# Designing a Minibinder for an Archaeal RNA-Binding Protein

The target is an RNA-binding protein from a Candidatus Woesearchaeota archaeon, and the binder is a small helical protein.

Target sequence: MEKIRELRGEVFCYESEDLEKVKKAFELVFPKSTTKISSTQGVYGTKVIILRAKVPKKQLKEAVRNIIQKVQKDDMAKLLRSLKPRMDETGNLFLRFNKQTAFEKEKLVLADESEDTIQVVIAVKAYPASVENYIESVKNLISKPDLSLKYSKE

Starting binder sequence: MSDSADPLNGPLEVAQRIHVAAQEGREVPELLRELRRMARRYRRRHPELARLLEALIEAVRAAAASGGSVEAVLRRFYRRVHREYARRR

Folding the sequences together gives this model.
């Protein structure tokens, strides 16, 4: 898709958590084949497992479409009203989703005031380059689904 | 269960992601930009938090530029945040 430059993300799994549940939550957004796992000490000194993904170029369109379909309806409206504070000067849209809801309900719910989220970065293109045009690119991406999907069952 | 409605939670998570990146030897200018956007968003309603975030951004940049310890900067930030916001409770 010409307007999407990159899709990446990460999530932490803390010592008290079930890694398989965190993996399932992350896989709602990122295919298992795109996920790398590492570990480190967190700022408080306990072990943190990091799941990190970068979606290959050929899968970007489908992966972003999957995210849009799974964002809860009320949160999509909230997202569209709040794109500016989430967009940087280079076209990176930063999204933070509730980790437990992704696991339990297979839905993406914005979690801006959580300390424990799935971070998703959607990098978009715009010509000419500007924050306003990046925002317009995201709006178009959300509001104009691929017409080829029009004839598929959900 | 204290993950709801606290303006501190988002910045604390971003700071944790900066800490992880520093341990991996990665530069994360996009995370510093995210902190700056948070500081701008909070400037009116949470001016003390906005000032702490701006100070964190400058300290991380200074440490990165001089080959200093970004990890030490983050430990200092966490101590300041606990002091400032624990007293509000």
């Amino acid at each position: 898709m010409e307007k999407i430059r990159e899709l990446r993300g990460e999530v932490f799994c803390y010592e008290s958590e079930d890694l398989e549940k965190v993996k399932k939550a992350f896989e709602l957004v990122f295919p298992k084949s795109t996920t790398k796992i590492s570990s480190t000490q967190g700022v408080y000194g306990t072990k943190v497992i990091i799941l990190r993904a970068k979606v290959p170029k050929k899968q970007l369109k489908e992966a972003v479409r999957n995210i849009i379909q799974k964002v809860q309806k009320d949160d999509m409206a909230k997202l569209l009203r709040s794109l500016k504070p989430r967009m940087d000067e280079t076209g990176n849209l930063f999204l933070r989703f509730n980790k437990q809801t992704a696991f339990e309900k297979e839905k993406l719910v914005l979690a801006d005031e959580s300390e424990d989220t799935i971070q998703v970065v959607i990098a978009v293109k715009a010509y000419p380059a500007s924050v306003e045009n990046y925002i317009e690119s995201v709006k178009n991406l959300i509001s104009k689904p691929d017409l080829s999907l029009k004839y598929s069952k959900e | 269960m204290s993950d709801s409605a606290d303006p501190l939670n988002g910045p604390l998570e971003v700071a944790q992601r900066i800490h992880v990146a520093a341990q991996e030897g990665r530069e994360v200018p996009e995370l510093l930009r995210e902190l700056r956007r948070m500081a701008r968003r909070y400037r009116r309603r949470h001016p003390e938090l906005a000032r702490l975030l701006e100070a964190l951004i400058e300290a991380v940049r200074a440490a990165a530029a001089s080959g200093g310890s970004v990890e030490a900067v983050l430990r200092r930030f966490y101590r300041r945040v606990h002091r400032e916001y624990a007293r509000r409770r």

Every structure and binding outcome described here is a computer prediction; none has been measured in a laboratory.

1. The first mutant carries Q16A + H19Y + E24R + E30A. Binding of the binder after these edits is predicted to be far worse than that of the starting design, which is kept. In the starting design, Q16 on helix 1 packs on the target's F12 and V43 and hydrogen-bonds to V43's backbone, while H19 packs on G42 and V43. E24 pairs with the target's R52, and E30 on helix 2 with its R8. The mutant has no reliably modelled placement, so its new contacts cannot be read. One likely factor is charge: E24R sets arginine against arginine.

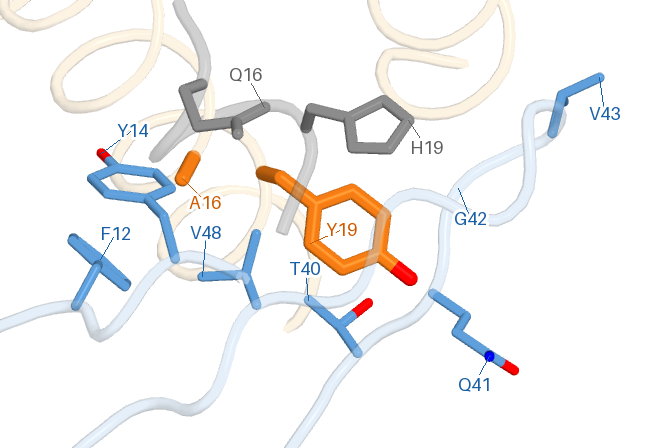
Q16A and H19Y beside the target's F12, Y14, T40, Q41, G42, V43 and V48, with the old side chains in gray, the new ones in orange and the target's residues in blue. Only one of the repeated predictions is pictured each time, with dashes for its possible hydrogen bonds; the text follows the consensus of the predictions, so the two can differ.

2. The next mutant carries S2P + R17F + L31D. Applied to this binder, the three edits are predicted to yield a tighter binder of the target, and all three are carried forward. On helix 1, R17 packs on the target's E10, F12 and Q119 and forms a salt bridge with E10; F17 gives up that bridge but keeps the packing. On helix 2, L31 has only a slight contact with Q119, whereas D31 forms a salt bridge with the target's R96. Residue 2 has no steady contact either way. The binder also shifts, and E34 now packs on R96. The new acid beside R96 probably helps, though the edits are not separated.

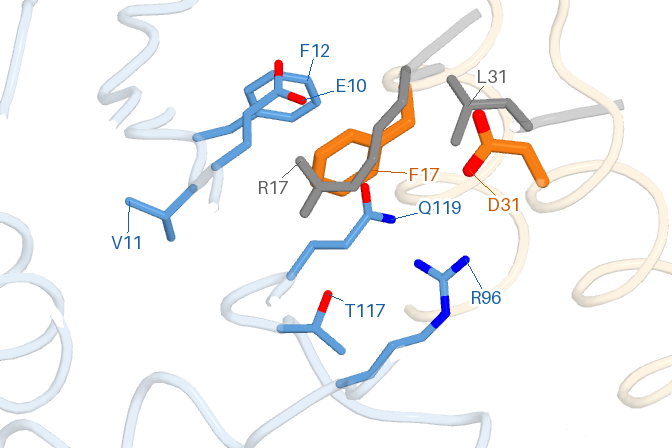
R17F and L31D with the target's E10, V11, F12, R96, T117 and Q119.

3. This mutant carries G10D + Q16E + Q23R + Y78F. Against the best design so far, it is predicted to be a far poorer binder, and the edits are dropped. G10 forms a backbone-to-backbone hydrogen bond with the target's E113. Q16 packs on F12, G42 and V48, Q23 hydrogen-bonds to T40 and to the backbone of Q41, and Y78 on helix 4 packs on Y44. Again no dependable placement emerges. G10D may contribute, since it brings an acid close to the acidic E113, but no single edit can be blamed.

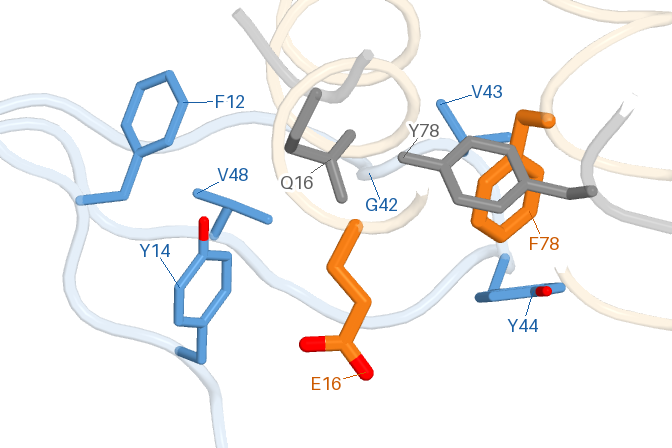
Q16E and Y78F, laid onto the earlier design's pose, with the target's F12, Y14, G42, V43, Y44 and V48.

4. Here the edits are F17M + E24D + R26F + R33A. Binding-wise, the mutant is predicted to be severely impaired, and the best design so far stands. F17 packs on the target's E10, F12 and Q119, E24 pairs with R52, and R33 on helix 2 hydrogen-bonds to the backbone of P85 and M87. R26, in a loop, sits near R52, a like charge. The mutant's placement is too uncertain to show what replaces these contacts. The loss of R33's hydrogen bonds is a plausible part of the cause, because alanine's side chain cannot form them.

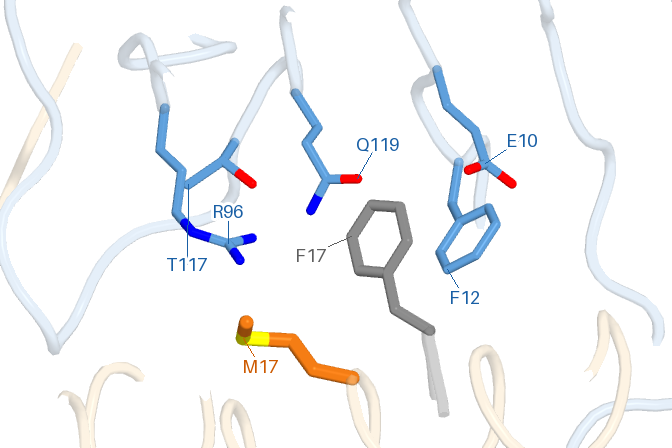
F17M, laid onto the earlier design's pose, with the target's E10, F12, R96, T117 and Q119.

5. This mutant carries S4L + N9G. Binding of the binder after these edits is predicted to be far worse than that of the best design so far, so neither is kept. S4, in the leading loop, has no steady contact, while L4 packs on the target's E115. N9 touches S114 and D116 only lightly, and G9 retains just the touch on S114. Nearby, G10 loses its backbone hydrogen bond with E113. Leucine is a poor chemical match for a charged glutamate, which may contribute, but these small changes hardly explain so large a drop.

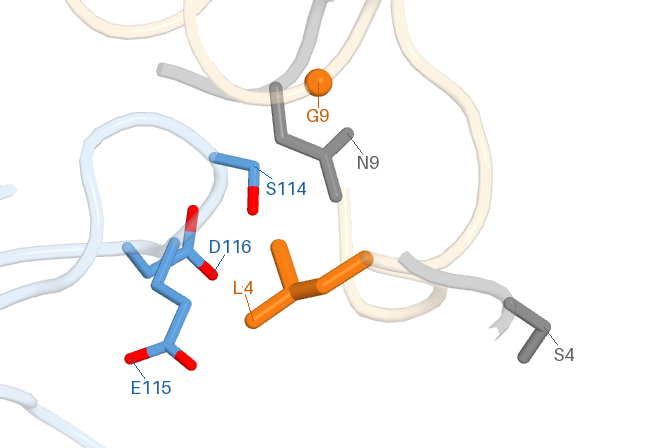
S4L and N9G with the target's S114, E115 and D116.

6. The edits are F17R + E30R. Applied to this binder, they are predicted to yield a much looser binder of the target, and they are discarded. F17 packs on the target's E10, F12 and Q119; R17 keeps only F12 and lies near R96. R30 still packs on F94, as E30 does. Elsewhere, G10's backbone hydrogen bond with E113 disappears. Repulsion between R17 and the target's R96 is a likely contributor.

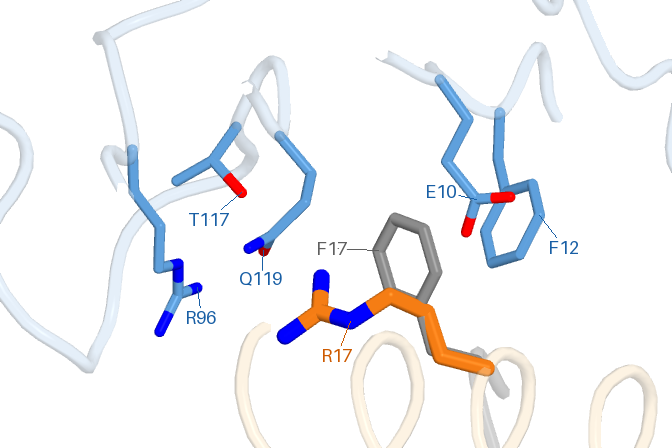
F17R with the target's E10, F12, R96, T117 and Q119.

7. This mutant carries P2S + V14A + A55R + E84R. Against the best design so far, it is predicted to be an essentially unchanged binder, and the edits are not carried forward. None of the four positions, in the leading loop and helices 1, 3 and 4, has a steady target contact before or after. Small gains appear elsewhere, including a hydrogen bond from N9 to the backbone of S114. The result fits edits that lie away from the working interface.

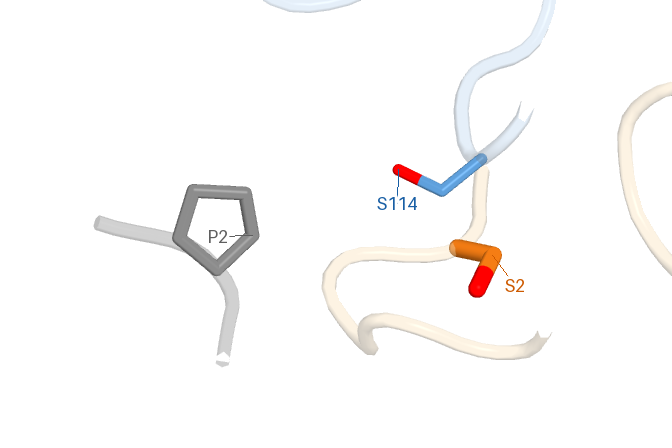
P2S with the target's S114, the old binder being laid onto the new pose.

8. Three helix 2 edits come together: E30D + R33S + E34R. Binding-wise, the mutant is predicted to be impaired, and the best design so far remains in place. D30 keeps E30's packing on the target's F94 and adds a salt bridge with R96. S33 loses the hydrogen bonds to the backbone of P85 and M87. E34 pairs with R96, but R34 meets it as a like charge. That reversal probably outweighs D30's gain, although R33S may share the blame.

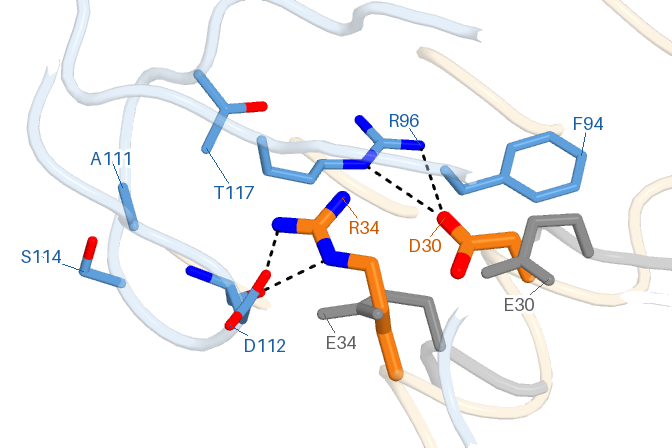
E30D and E34R with the target's F94, R96, A111, D112, S114 and T117.

9. The edits are Q16E + H19F + E48A + Y78V. Binding of the binder after them is predicted to be better than that of the best design so far, and all four are carried forward. E16 keeps the hydrogen bond to V43's backbone and packs on the target's F12, Y14, G42 and V43. F19 packs on G42 and V43, as H19 does. V78 touches V43 as well as Y44, and nearby H82 gains a hydrogen bond to Y44. Residue 48, on helix 3, has no steady contact. Nonpolar side chains at 19 and 78 suit V43, a plausible source of the gain. Q16E also appears in the failed third mutant, so its effect depends on its companions or is outweighed by them.

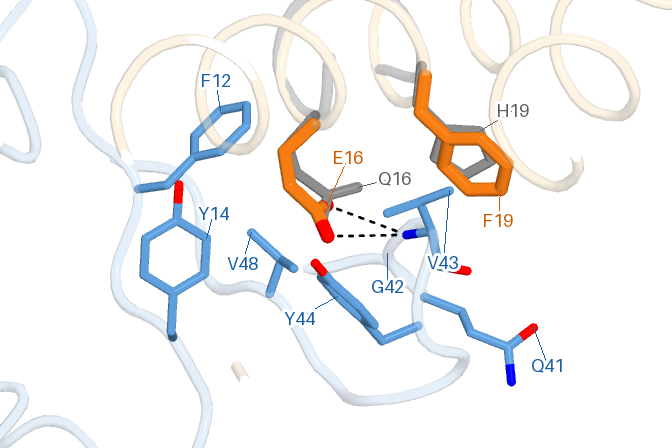
Q16E and H19F with the target's F12, Y14, Q41, G42, V43, Y44 and V48.

10. This mutant carries D6P + F17S + V20F + E24A. Applied to this binder, the edits are predicted to yield a far looser binder of the target, and none is kept. F20 reaches more of the target than V20 does, packing on F12, T40, G42, V48 and I50. Against that, S17 retains only F12 of F17's three partners, and A24 loses the salt bridge with R52. D6's light touch on S114 also goes. The added aromatic packing apparently does not repay the lost packing and charge pairing.

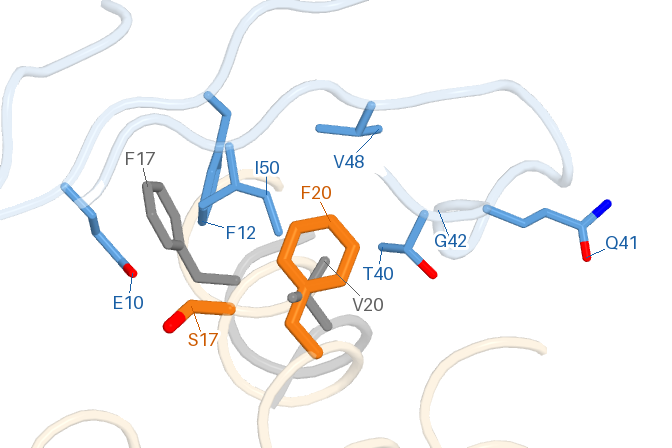
F17S and V20F with the target's E10, F12, T40, Q41, G42, V48 and I50.

11. The edits are F17L + E34K. Against the best design so far, the mutant is predicted to be a poorer binder, and it is set aside. L17 still packs on the target's F12 and Q119 but loses E10. K34 packs on R96, yet E34's salt bridge becomes a meeting of like charges. E13 forms a new salt bridge with R96 while losing its hydrogen bond to Y14. The charge reversal at 34 is the likelier problem, though F17L is not tested apart from it.

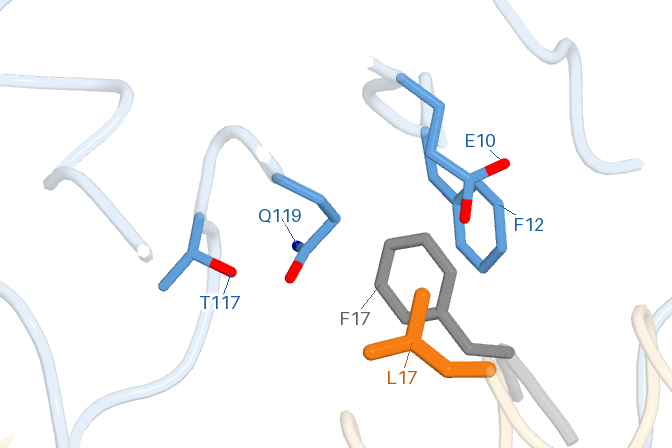
F17L with the target's E10, F12, T117 and Q119.

12. Two helix 1 edits come together: E13D + F17Q. Binding-wise, the mutant is predicted to be improved, and both edits are carried forward. D13 keeps E13's contacts: hydrogen bonds to the target's Y14 and T117, and packing on D116 despite the like charge. Q17 packs on F12 and Q119, loses E10, and gains a hydrogen bond to R96. R45 also pairs with E113. Glutamine's polar side chain can engage R96 where phenylalanine offers only packing, which may explain part of the gain.

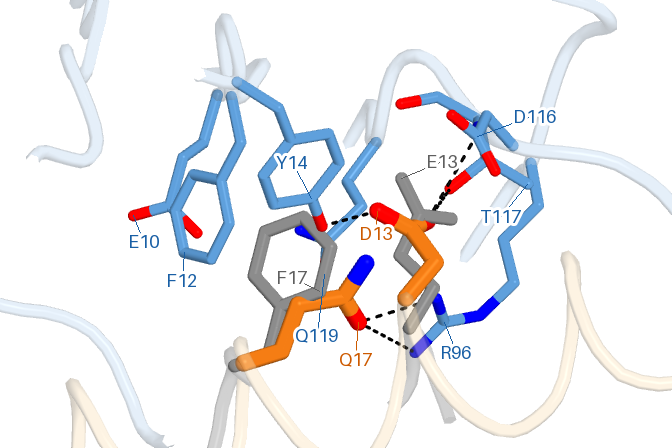
E13D and F17Q with the target's E10, F12, Y14, R96, D116, T117 and Q119.

13. This mutant carries P11R + L12F + R33L. Binding of the binder after these edits is predicted to be far worse than that of the best design so far, so all are dropped. Beforehand, the three residues make only slight contacts, P11 with the target's E113, L12 with Y44 and R33 with P85. The mutant has no trustworthy placement, and such minor contacts do not explain the size of the loss.

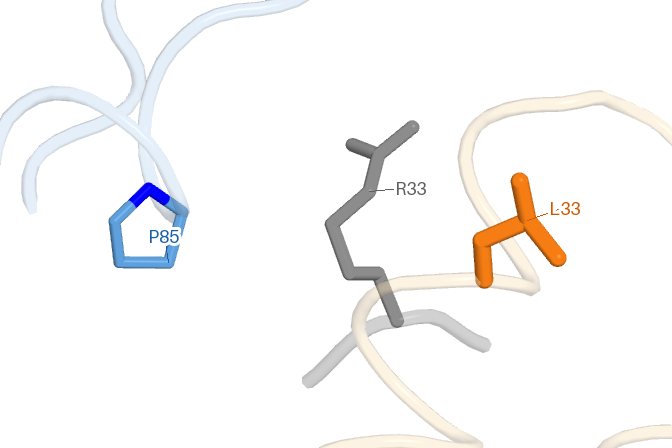
R33L, laid onto the earlier design's pose, with the target's P85.

14. The edits are S4A + R26H + E30D. Applied to this binder, they are predicted to yield a binder of the target roughly equivalent to the best design so far, which is retained. A4 keeps S4's faint touch on S114. H26 no longer sits as a like charge near R52. D30 packs on F94 and pairs with R96, but E34 loses its own salt bridge with R96. One acid seems to take over from another, consistent with little net change.

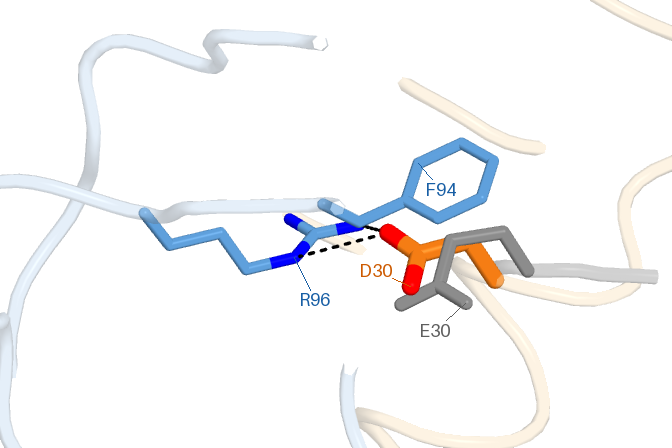
E30D with the target's F94 and R96.

15. This mutant carries E30D + E34R. Against the best design so far, it is predicted to be a poorer binder, and it is not adopted. D30 again packs on F94 and pairs with R96. R34 gains a hydrogen bond to the backbone of E115 but places a positive charge against R96. D13 loses its hydrogen bond to T117, and Q17 its packing on Q119. Since E30D is tolerated in the preceding mutant, E34R is the likelier cause.

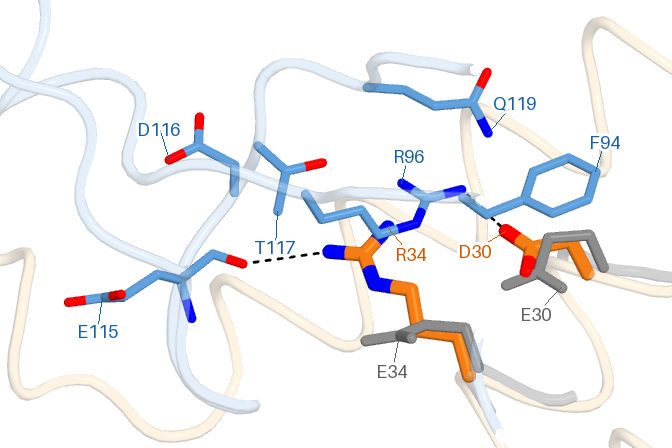
E30D and E34R with the target's F94, R96, E115, D116, T117 and Q119.

16. The edits are S4P + D13Y + F19D + V78Y. Binding-wise, the mutant is predicted to be severely impaired, and the best design so far is unchanged. Y13 packs on the target's Y14, E115 and D116 but loses D13's hydrogen bonds to Y14 and T117. D19 hydrogen-bonds to V43's backbone yet no longer packs on G42. Y78 keeps V78's contacts, while G10 loses its backbone hydrogen bond with S114. Losing polar contacts at 13 and nonpolar packing at 19 probably contributes.

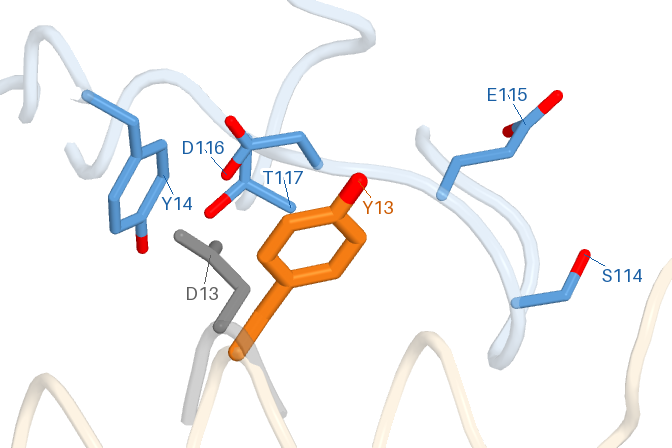
D13Y with the target's Y14, S114, E115, D116 and T117.

The best design overall is the twelfth mutant, predicted to bind far better than the starting design. It combines S2P, E13D, Q16E, R17Q, H19F, L31D, E48A and Y78V.

Final binder sequence: MPDSADPLNGPLDVAEQIFVAAQEGREVPEDLRELRRMARRYRRRHPALARLLEALIEAVRAAAASGGSVEAVLRRFVRRVHREYARRR

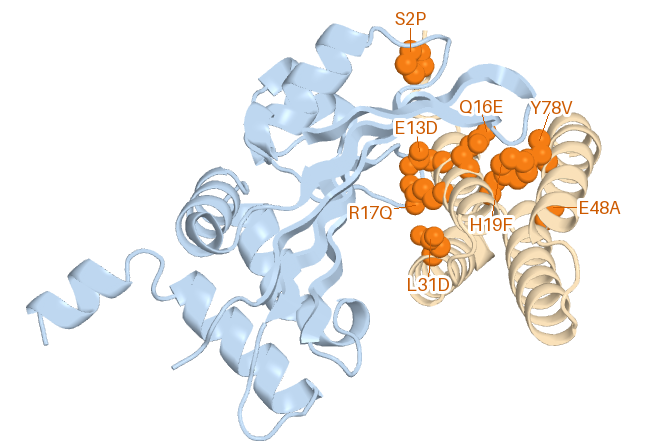
The whole final complex, with the target in pale blue, the binder in pale orange and the side chains that differ from the start as orange spheres.

## What this target wants from a binder

The predictions favor a helix 1 that mixes polar and nonpolar contacts. Position 13 does well with a short acid that hydrogen-bonds to the target's Y14 and T117. Position 16 suits a side chain that can bond to V43's backbone, and position 19 an aromatic, nonpolar one against G42 and V43. At 17, glutamine and phenylalanine both appear in improved designs, while arginine, methionine, serine and leucine appear only in weaker mutants or the starting design, always alongside other differences. Position 24 should stay glutamate, opposite R52: every mutant that changes it fares far worse, though never with that edit alone.

On helix 2, acids at 31 and 34 suit the target's R96. Lysine or arginine at 34 is the clearest thing to avoid, while aspartate at 30 looks tolerable. On helix 4, a small nonpolar residue at 78 fits beside V43 and Y44. Edits at G10 and R33 accompany only losses, so both are best left alone, with the cause still unproven. Positions without target contact, such as 14, 55 and 84, offer freedom but little predicted gain.